# What Does a DUF2835 Family Protein Want From a Minibinder?

The target is a DUF2835 family protein, and the sequence here may be one domain of it. The binder is a 74-residue minibinder. All structures and outcomes below are computed predictions, and no experiment has tested them.

Target sequence: MPSLSLTLNLSPETLHRLYREPVQVVHAVADDGRRVQFPVSAIRPYITRDGVKGRFELVFSDSFRLLELRRLG

Starting binder sequence: GPPTEEEVERFIKEFRAHNPELAGYVYVSPTAEEAIRFFEERLREFVEEGRISEEERRRKVRRLRRLARRLGLI

Structure prediction before any mutation:
């Protein structure tokens, strides 16, 4: 299954804005420099009071359906 | 000049806002043409799966292209 690695550093303020928007997506830059957009639902397991921080692997199908966001390390 | 990545990202977001069946997908820095092709392919699949009619597909493709023109992507 295709995947990309990326780093997230989303503040609590950013999260509050994302959840208020009609289309709830995360914008990030993958480690290889490509810009990506993926559903906010992927980050839900990783939300803390400090936002979302860490390195992750974004996993999706060959037809680009979101499958999972996995923490690396 | 040619559309920026940010303009293409806005196009994608705006089309998805009116098409909730597209909410669960990942987008990896597509060009405007790639994004349009992706959406048209997904809409064809939705017809094959019986989720929308062929008439609905044609309407959505027209709206997709109108949005792209309005935002200066094509």
């Amino acid at each position: 299954m295709p995947s990309l690695s990326l780093t997230l550093n989303l503040s609590p303020e950013t999260l509050h804005r994302l959840y208020r928007e009609p289309v709830q997506v995360v914008h990030a830059v993958a480690d290889d420099g490509r810009r990506v957009q993926f559903p906010v639902s992927a980050i839900r397991p990783y939300i803390t009071r400090d936002g979302v921080k860490g390195r992750f692997e974004l996993v999706f199908s060959d037809s680009f359906r979101l499958l999972e966001l996995r923490r690396l390390g | 000049g040619p559309p920026t990545e940010e303009e293409v990202e806005r196009f994608i977001k705006e089309f998805r806002a009116h098409n909730p069946e597209l909410a669960g997908y990942v987008y990896v820095s597509p060009t405007a043409e790639e994004a349009i092709r992706f959406f048209e392919e997904r809409l064809r699949e939705f017809v094959e799966e019986g989720r929308i009619s062929e008439e609905e597909r044609r309407r959505k493709v027209r709206r997709l292209r109108r949005l792209a023109r309005r935002l200066g992507l094509i």

Where does the binder sit? The target's site combines strands (Leu4, Val25, His27, Arg34 to Pro39, Leu58, Phe60) with loops (Glu21, Val23, Gln24, Ser63 to Leu66). It offers greasy patches beside several positive arginines.

What does the starting binder place there? Two parts do most of the work. On helix 1, Glu5 and Glu9 form salt bridges with target Arg35, and Lys13 forms one with target Glu21. In the loop from Gly24 to Ser29, the binder's backbone hydrogen-bonds to target Leu66, Phe64, Gln37 and Arg35. The side chains of Tyr25, Val26 and Val28 rest against the target between those bonds.

Each variant below is compared with the baseline, the best design so far, which begins as the starting binder.

## 1. Y25F

What does the hydroxyl of Tyr25 contribute? This loop residue lies against target Phe64 and Arg65. The replacement keeps the aromatic ring and removes only the hydroxyl.

Result: The variant is less likely to bind, by the model, so the baseline stays. Phe25 still touches Phe64 and Arg65, while binder Arg51 now comes near target Arg65, placing two positive charges close together. Losing the polar hydroxyl may matter, but the contacts don't settle it.

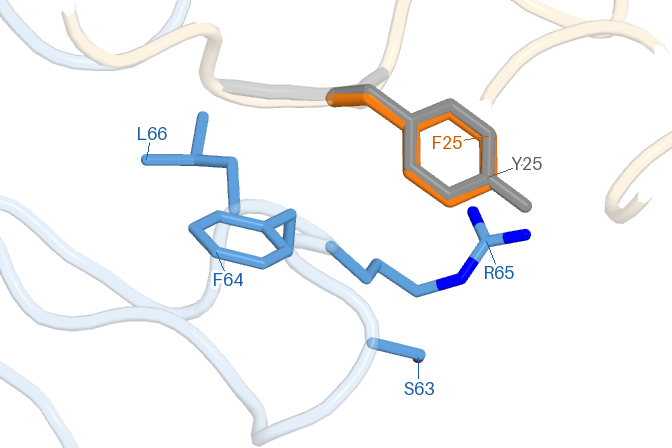
Y25F beside target residues Phe64 and Arg65, with the old side chain in gray, the new one in orange and the target in blue. Here and below, any dashes link polar atoms that lie close in one sampled model; the text counts only contacts that most of the models share.

## 2. E9D

Does an acid at position 9 need its full length? Glu9, on helix 1, touches target His27 and Gln37 and forms a salt bridge with Arg35. Aspartate carries the same charge on a shorter side chain.

Result: Predicted binding is about unchanged, and the baseline is kept. Asp9 holds the salt bridge with Arg35 and gains a hydrogen bond from its backbone to Gln37, but its side chain no longer rests on His27 or Gln37. The retained negative charge probably helps to offset that loss.

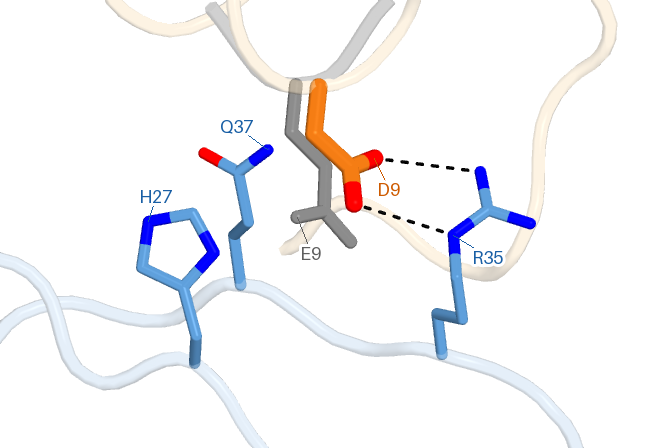
E9D beside target residues His27, Arg35 and Gln37.

## 3. Y25L

Can a greasy side chain without a ring do the job of Tyr25? In the baseline, Tyr25 covers target Phe64 and Arg65. Leucine is hydrophobic but not aromatic.

Result: By the model, this variant is far less likely to bind, and it is not carried forward. The prediction doesn't settle on a placement for the binder, so no new contacts can be read. A likely reason is the loss of the flat aromatic ring next to Phe64 and Arg65.

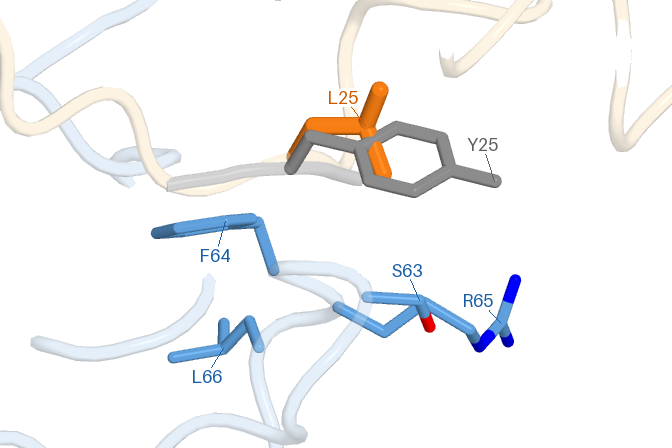
Y25L beside target residues Phe64 and Arg65.

## 4. V28G

How much does the side chain of Val28 matter? This loop residue nestles against target Leu4, Arg34 and Val36. Glycine takes the side chain away entirely.

Result: The replacement is predicted to diminish binding greatly, and the baseline stands. The modelled complex is too uncertain to give reliable contacts. Glycine has nothing to offer the greasy surface of Leu4 and Val36, which probably explains much of the drop.

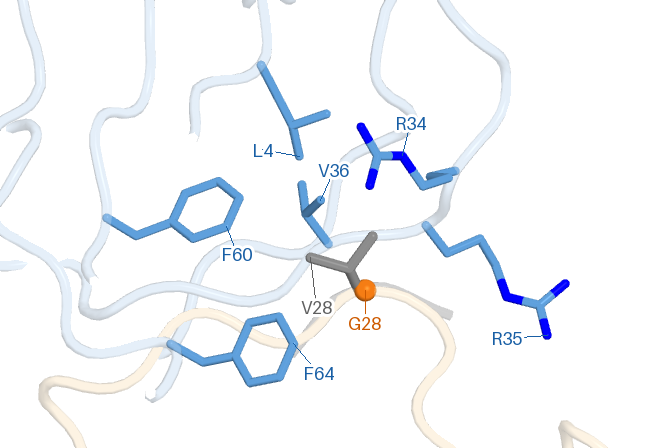
V28G beside target residues Leu4, Arg34 and Val36.

## 5. V28E

Could position 28 use a negative charge instead? Val28 touches greasy Leu4 and Val36, but also positive Arg34, a possible partner for glutamate.

Result: Binding is predicted to fall sharply, so Val28 remains in the baseline. Again the model finds no dependable placement, and it cannot show whether Glu28 meets Arg34. Putting a charge beside Leu4 and Val36 is the probable cost.

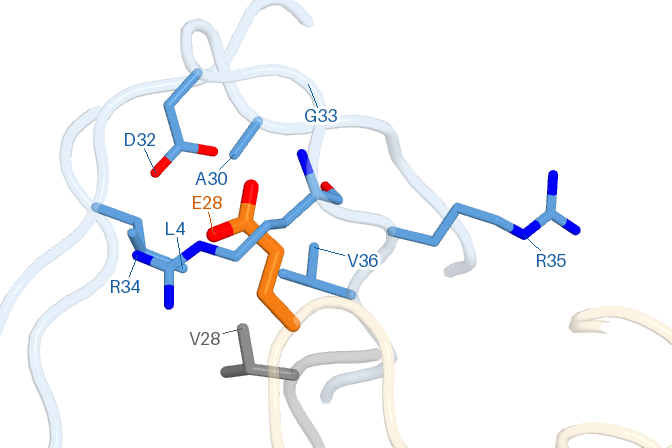
V28E laid onto the earlier design's pose, beside target residues Leu4, Arg34 and Val36.

## 6. R42T

Does a residue with no lasting contact still count? Arg42, on helix 2, has no steady partner on the target. Threonine is shorter and uncharged.

Result: The variant is far less likely to bind, by the model, and the baseline is unchanged. Thr42 has no steady target contact either, so the contacts don't explain the size of this drop.

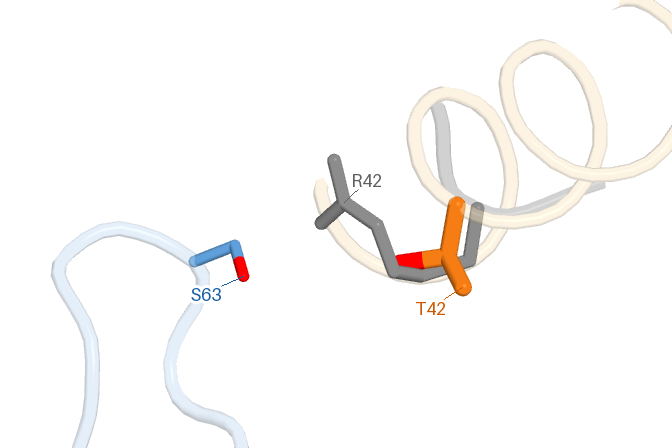
R42T, with target residue Ser63 drawn nearby.

## 7. Y25R

What if position 25 carries a long positive side chain? Tyr25 lies against target Phe64 and Arg65, so the replacement puts an arginine next to an arginine.

Result: A large loss of binding is predicted, and the variant is dropped. Its placement on the target is unresolved. Arginine lacks the aromatic ring and brings a positive charge towards Arg65, and either could plausibly hurt.

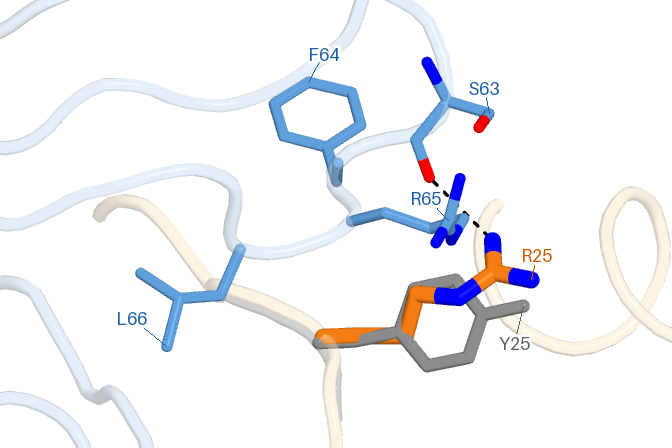
Y25R beside target residues Phe64 and Arg65.

## 8. E9R

What happens if the charge at position 9 is reversed? Glu9 touches target His27 and Gln37 and pairs with Arg35. Arginine cannot form that salt bridge.

Result: By the model, the variant is far less likely to bind, and Glu9 stays in the baseline. No trustworthy set of contacts emerges. Loss of the attraction to Arg35 is a reasonable suspect, though this variant alone can't prove it.

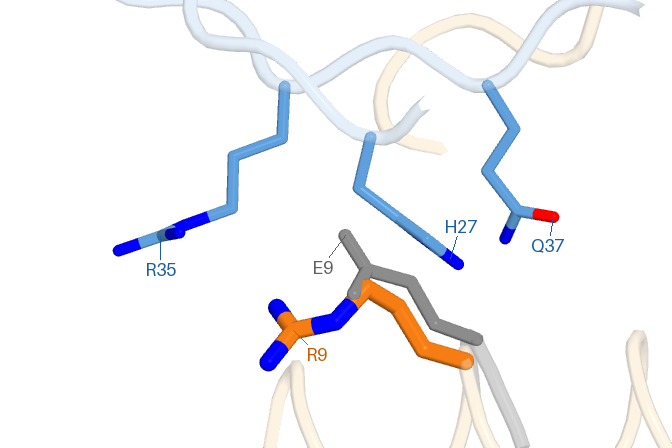
E9R beside target residues His27, Arg35 and Gln37.

## 9. R16I

Does the far end of helix 1 favor charge or grease? Arg16 only grazes target Val23, Val25, Gln37 and Pro39. Isoleucine swaps its long charged chain for a compact hydrophobic one.

Result: The replacement is predicted to boost binding by a large margin, and R16I joins the baseline. Ile16 now sits firmly against Val23. Nearby, Lys13 shifts its contact from Val23 to Val25, Tyr27 gains contact with Gln37, and Glu9 loses its own contact with Gln37. A hydrophobic side chain probably suits this valine-rich patch better than a charged one.

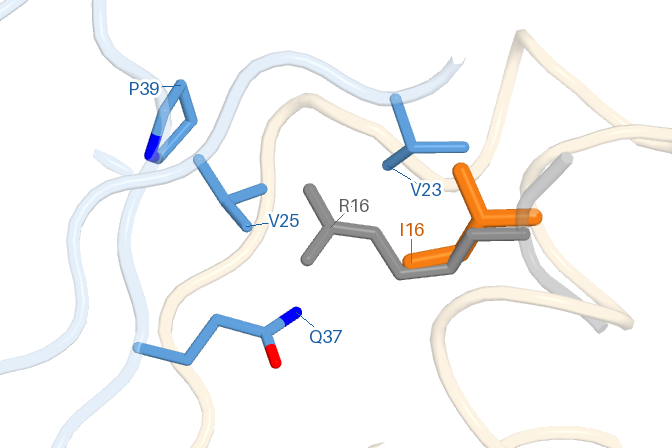
R16I beside target residues Val23, Val25, Gln37 and Pro39.

## 10. V28E

Does glutamate at position 28 fare differently on the new baseline? Here Val28 touches target Leu4, Arg34, Val36 and also Phe64.

Result: This variant is again far less likely to bind, by the model, and the baseline holds. This time the contacts are visible: Glu28 forms a salt bridge with Arg34 and keeps Leu4, but loses Val36 and Phe64. The new charge pair apparently doesn't repay the lost hydrophobic contact.

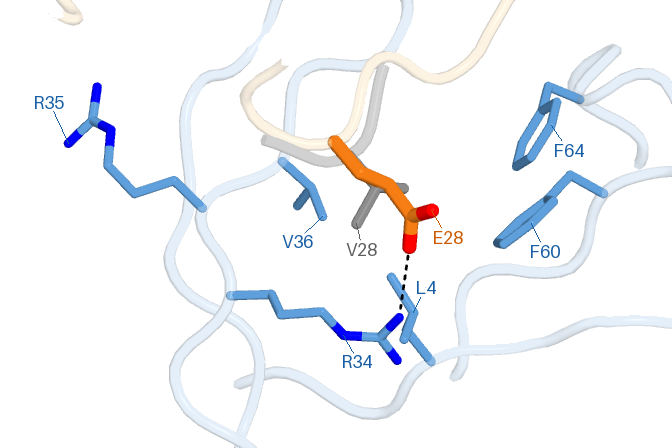
V28E on the newer baseline, beside target residues Leu4, Arg34, Val36 and Phe64.

## 11. A23I

Is there room for a larger side chain just before the binding loop's backbone bonds begin? Ala23 only brushes target Pro39. Isoleucine is also hydrophobic, but reaches further.

Result: Binding is predicted to improve, and A23I is carried forward alongside R16I. Ile23 lies against Val25, while Lys13 regains contact with Val23. The added greasy surface against Val25 is the likely benefit.

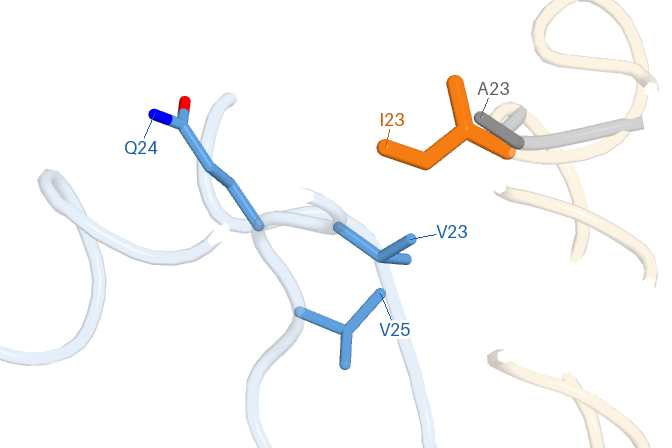
A23I beside target residues Val23, Gln24 and Val25.

## 12. E9R

Does reversing the charge at position 9 have the same effect now that the baseline carries R16I and A23I? Glu9 here touches target His27 and still pairs with Arg35.

Result: The model sees almost no difference in binding, so the baseline keeps Glu9. Arg9 still contacts His27, but its positive charge now lies close to that of Arg35. The same replacement is predicted to be costly on the starting binder, so the salt bridge may matter less in this improved context. The contacts don't show why.

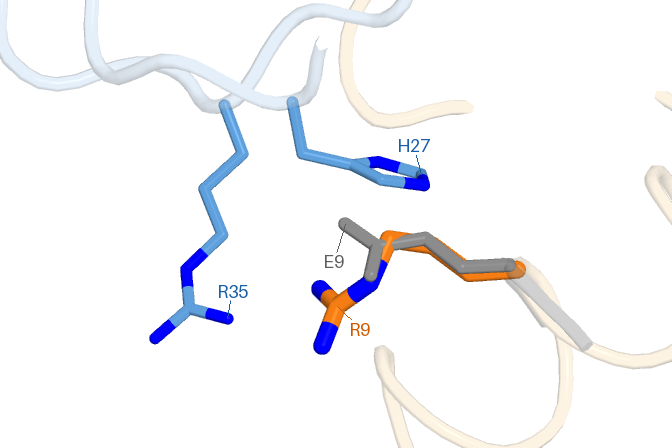
E9R on the newer baseline, beside target residues His27 and Arg35.

## 13. I23Y

Would an aromatic ring serve position 23 better than isoleucine? Ile23 rests on target Val25. Tyrosine is larger and carries a polar hydroxyl.

Result: The variant is less likely to bind, by the model, and Ile23 remains. Tyr23 contacts Val23 rather than Val25. Its greater bulk may keep it from filling the spot that isoleucine uses.

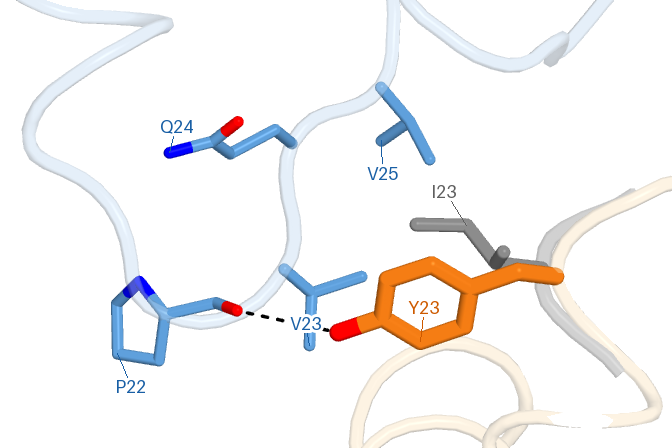
I23Y beside target residues Val23 and Val25.

## 14. I12W

Can a much larger side chain at position 12 reach more of the target? Ile12, on helix 1, makes only slight contact with target Gln37.

Result: Binding is predicted to drop steeply, and the baseline does not change. The model no longer places the binder reliably. Tryptophan may simply be too bulky here, but no contacts are available to test that idea.

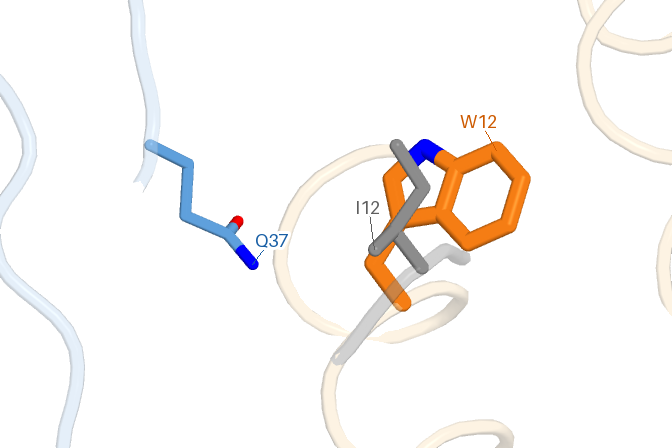
I12W laid onto the earlier design's pose, beside target residue Gln37.

## 15. A17W

Does bulk help one turn further along, at position 17? Ala17, also on helix 1, just meets target Val23. Tryptophan offers a large aromatic surface.

Result: Predicted binding stays about level, and the replacement is not kept. Trp17 does reach the target, covering Pro22 and Val23. More contact brings no predicted gain here, and the contacts don't say what cancels it.

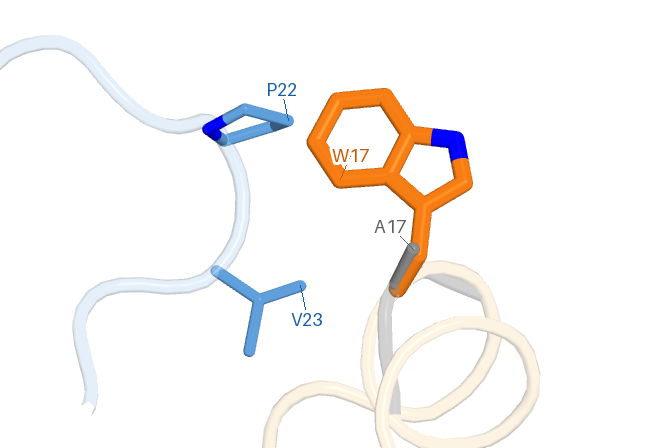
A17W beside target residues Pro22 and Val23.

## 16. I23P

Can position 23 accept a rigid residue? Ile23 touches target Val25. Proline is hydrophobic too, but it is smaller and restricts the backbone.

Result: The replacement is predicted to weaken binding severely, so Ile23 stays. Pro23 loses Val25 and has only a glancing contact with Pro39. The missing hydrophobic contact probably contributes, and proline's stiffness may add to the harm.

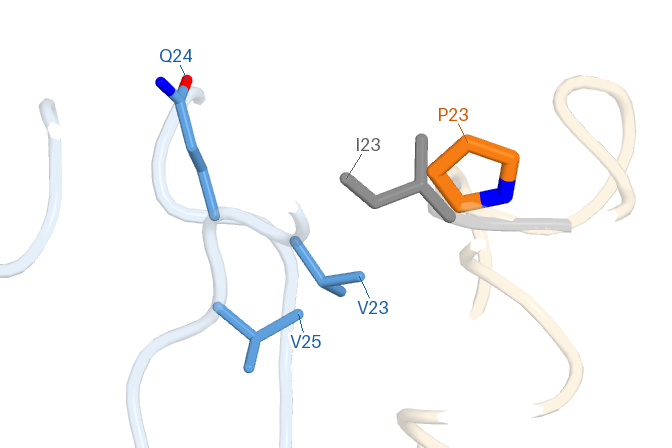
I23P beside target residues Val23, Gln24 and Val25.

## 17. E5S

Is the second acid facing Arg35 needed? Glu5, near the start of helix 1, touches target Arg35 and forms a salt bridge with it. Serine is small and uncharged.

Result: The variant is expected to bind about as well as the baseline, which keeps Glu5. Ser5 hardly reaches Arg35, while Ile23 gains contact with Gln24. Glu9 can still pair with Arg35, which may soften the loss.

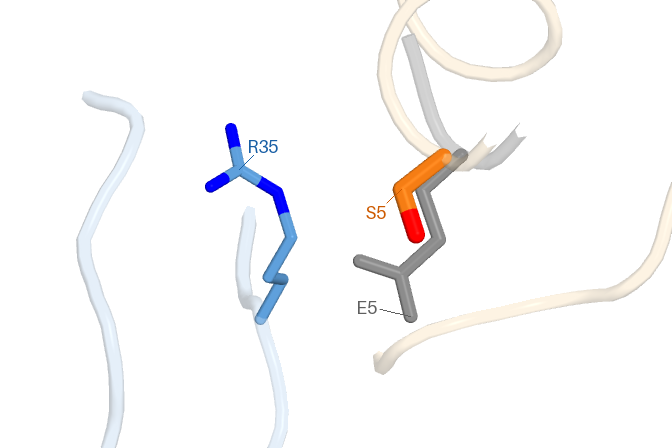
E5S beside target residue Arg35.

## 18. Y27V

What does the side chain of Tyr27 add to its backbone bond? This loop residue hydrogen-bonds to target Gln37 through its backbone and lays its side chain on the same residue. Valine can keep only the first easily.

Result: This variant is less likely to bind, by the model, and is set aside. The backbone bond survives, but the side chain no longer covers Gln37. Elsewhere, Lys13 loses Val23, Val28 loses Leu4, and the side chain of Ser29 loses its hydrogen bond to the backbone of Arg35. Arg42 gains one to the backbone of Ser63. The smaller side chain probably leaves Gln37 less well covered.

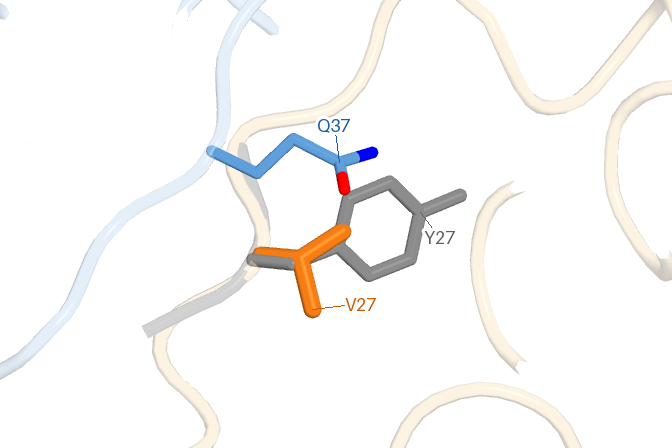
Y27V beside target residue Gln37.

## Which design comes out on top?

The best design is the starting binder with two replacements, R16I and A23I. By the model, it is far more likely to bind than the starting binder.

Final binder sequence: GPPTEEEVERFIKEFIAHNPELIGYVYVSPTAEEAIRFFEERLREFVEEGRISEEERRRKVRRLRRLARRLGLI

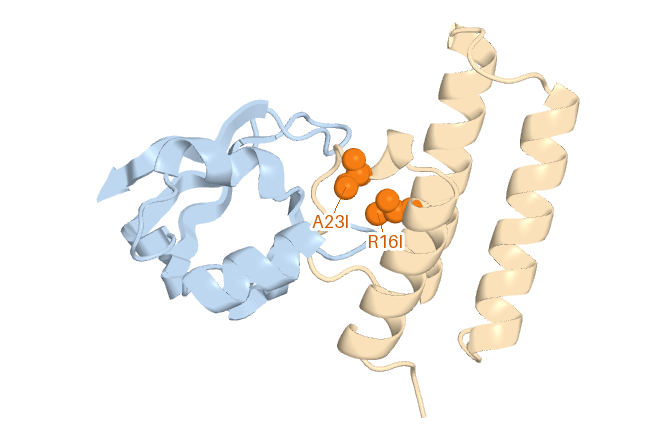
The whole final complex, with the target in pale blue, the binder in pale orange and the side chains that differ from the start as orange spheres.

## What does this target want from a binder?

The predictions favor a hydrophobic side chain wherever the binder meets the target's valines. Isoleucine at position 16 lies against Val23, and isoleucine at position 23 against Val25. At position 23, alanine, tyrosine and proline all miss Val25, and all are predicted to do worse.

In the binding loop, the predictions favor tyrosine at position 25, beside Phe64 and Arg65. Phenylalanine costs something, while leucine and arginine cost far more. Position 28 favors valine against Leu4, Arg34, Val36 and Phe64. Glycine leaves the patch bare, and glutamate fails on both baselines, even when it pairs with Arg34. Tyrosine at position 27 does better than valine, probably by covering Gln37. The loop's backbone bonds run alongside these contacts, but no variant tests them in isolation.

Acids at positions 5 and 9 suit Arg35, but their value depends on context. Aspartate can stand in for Glu9 on the starting binder. Arginine there is costly at first, then tolerated once R16I and A23I are present. Serine at position 5 is also tolerated in that later design. Whether both acids can be lost together is untested.

What should be avoided? The predictions warn against charge at position 28, proline at position 23 and tryptophan at position 12. They also show that extra contact is no guarantee of a gain, as tryptophan at position 17 illustrates. Finally, Arg42 is best left alone: threonine there is predicted to be very costly, for reasons the contacts don't reveal.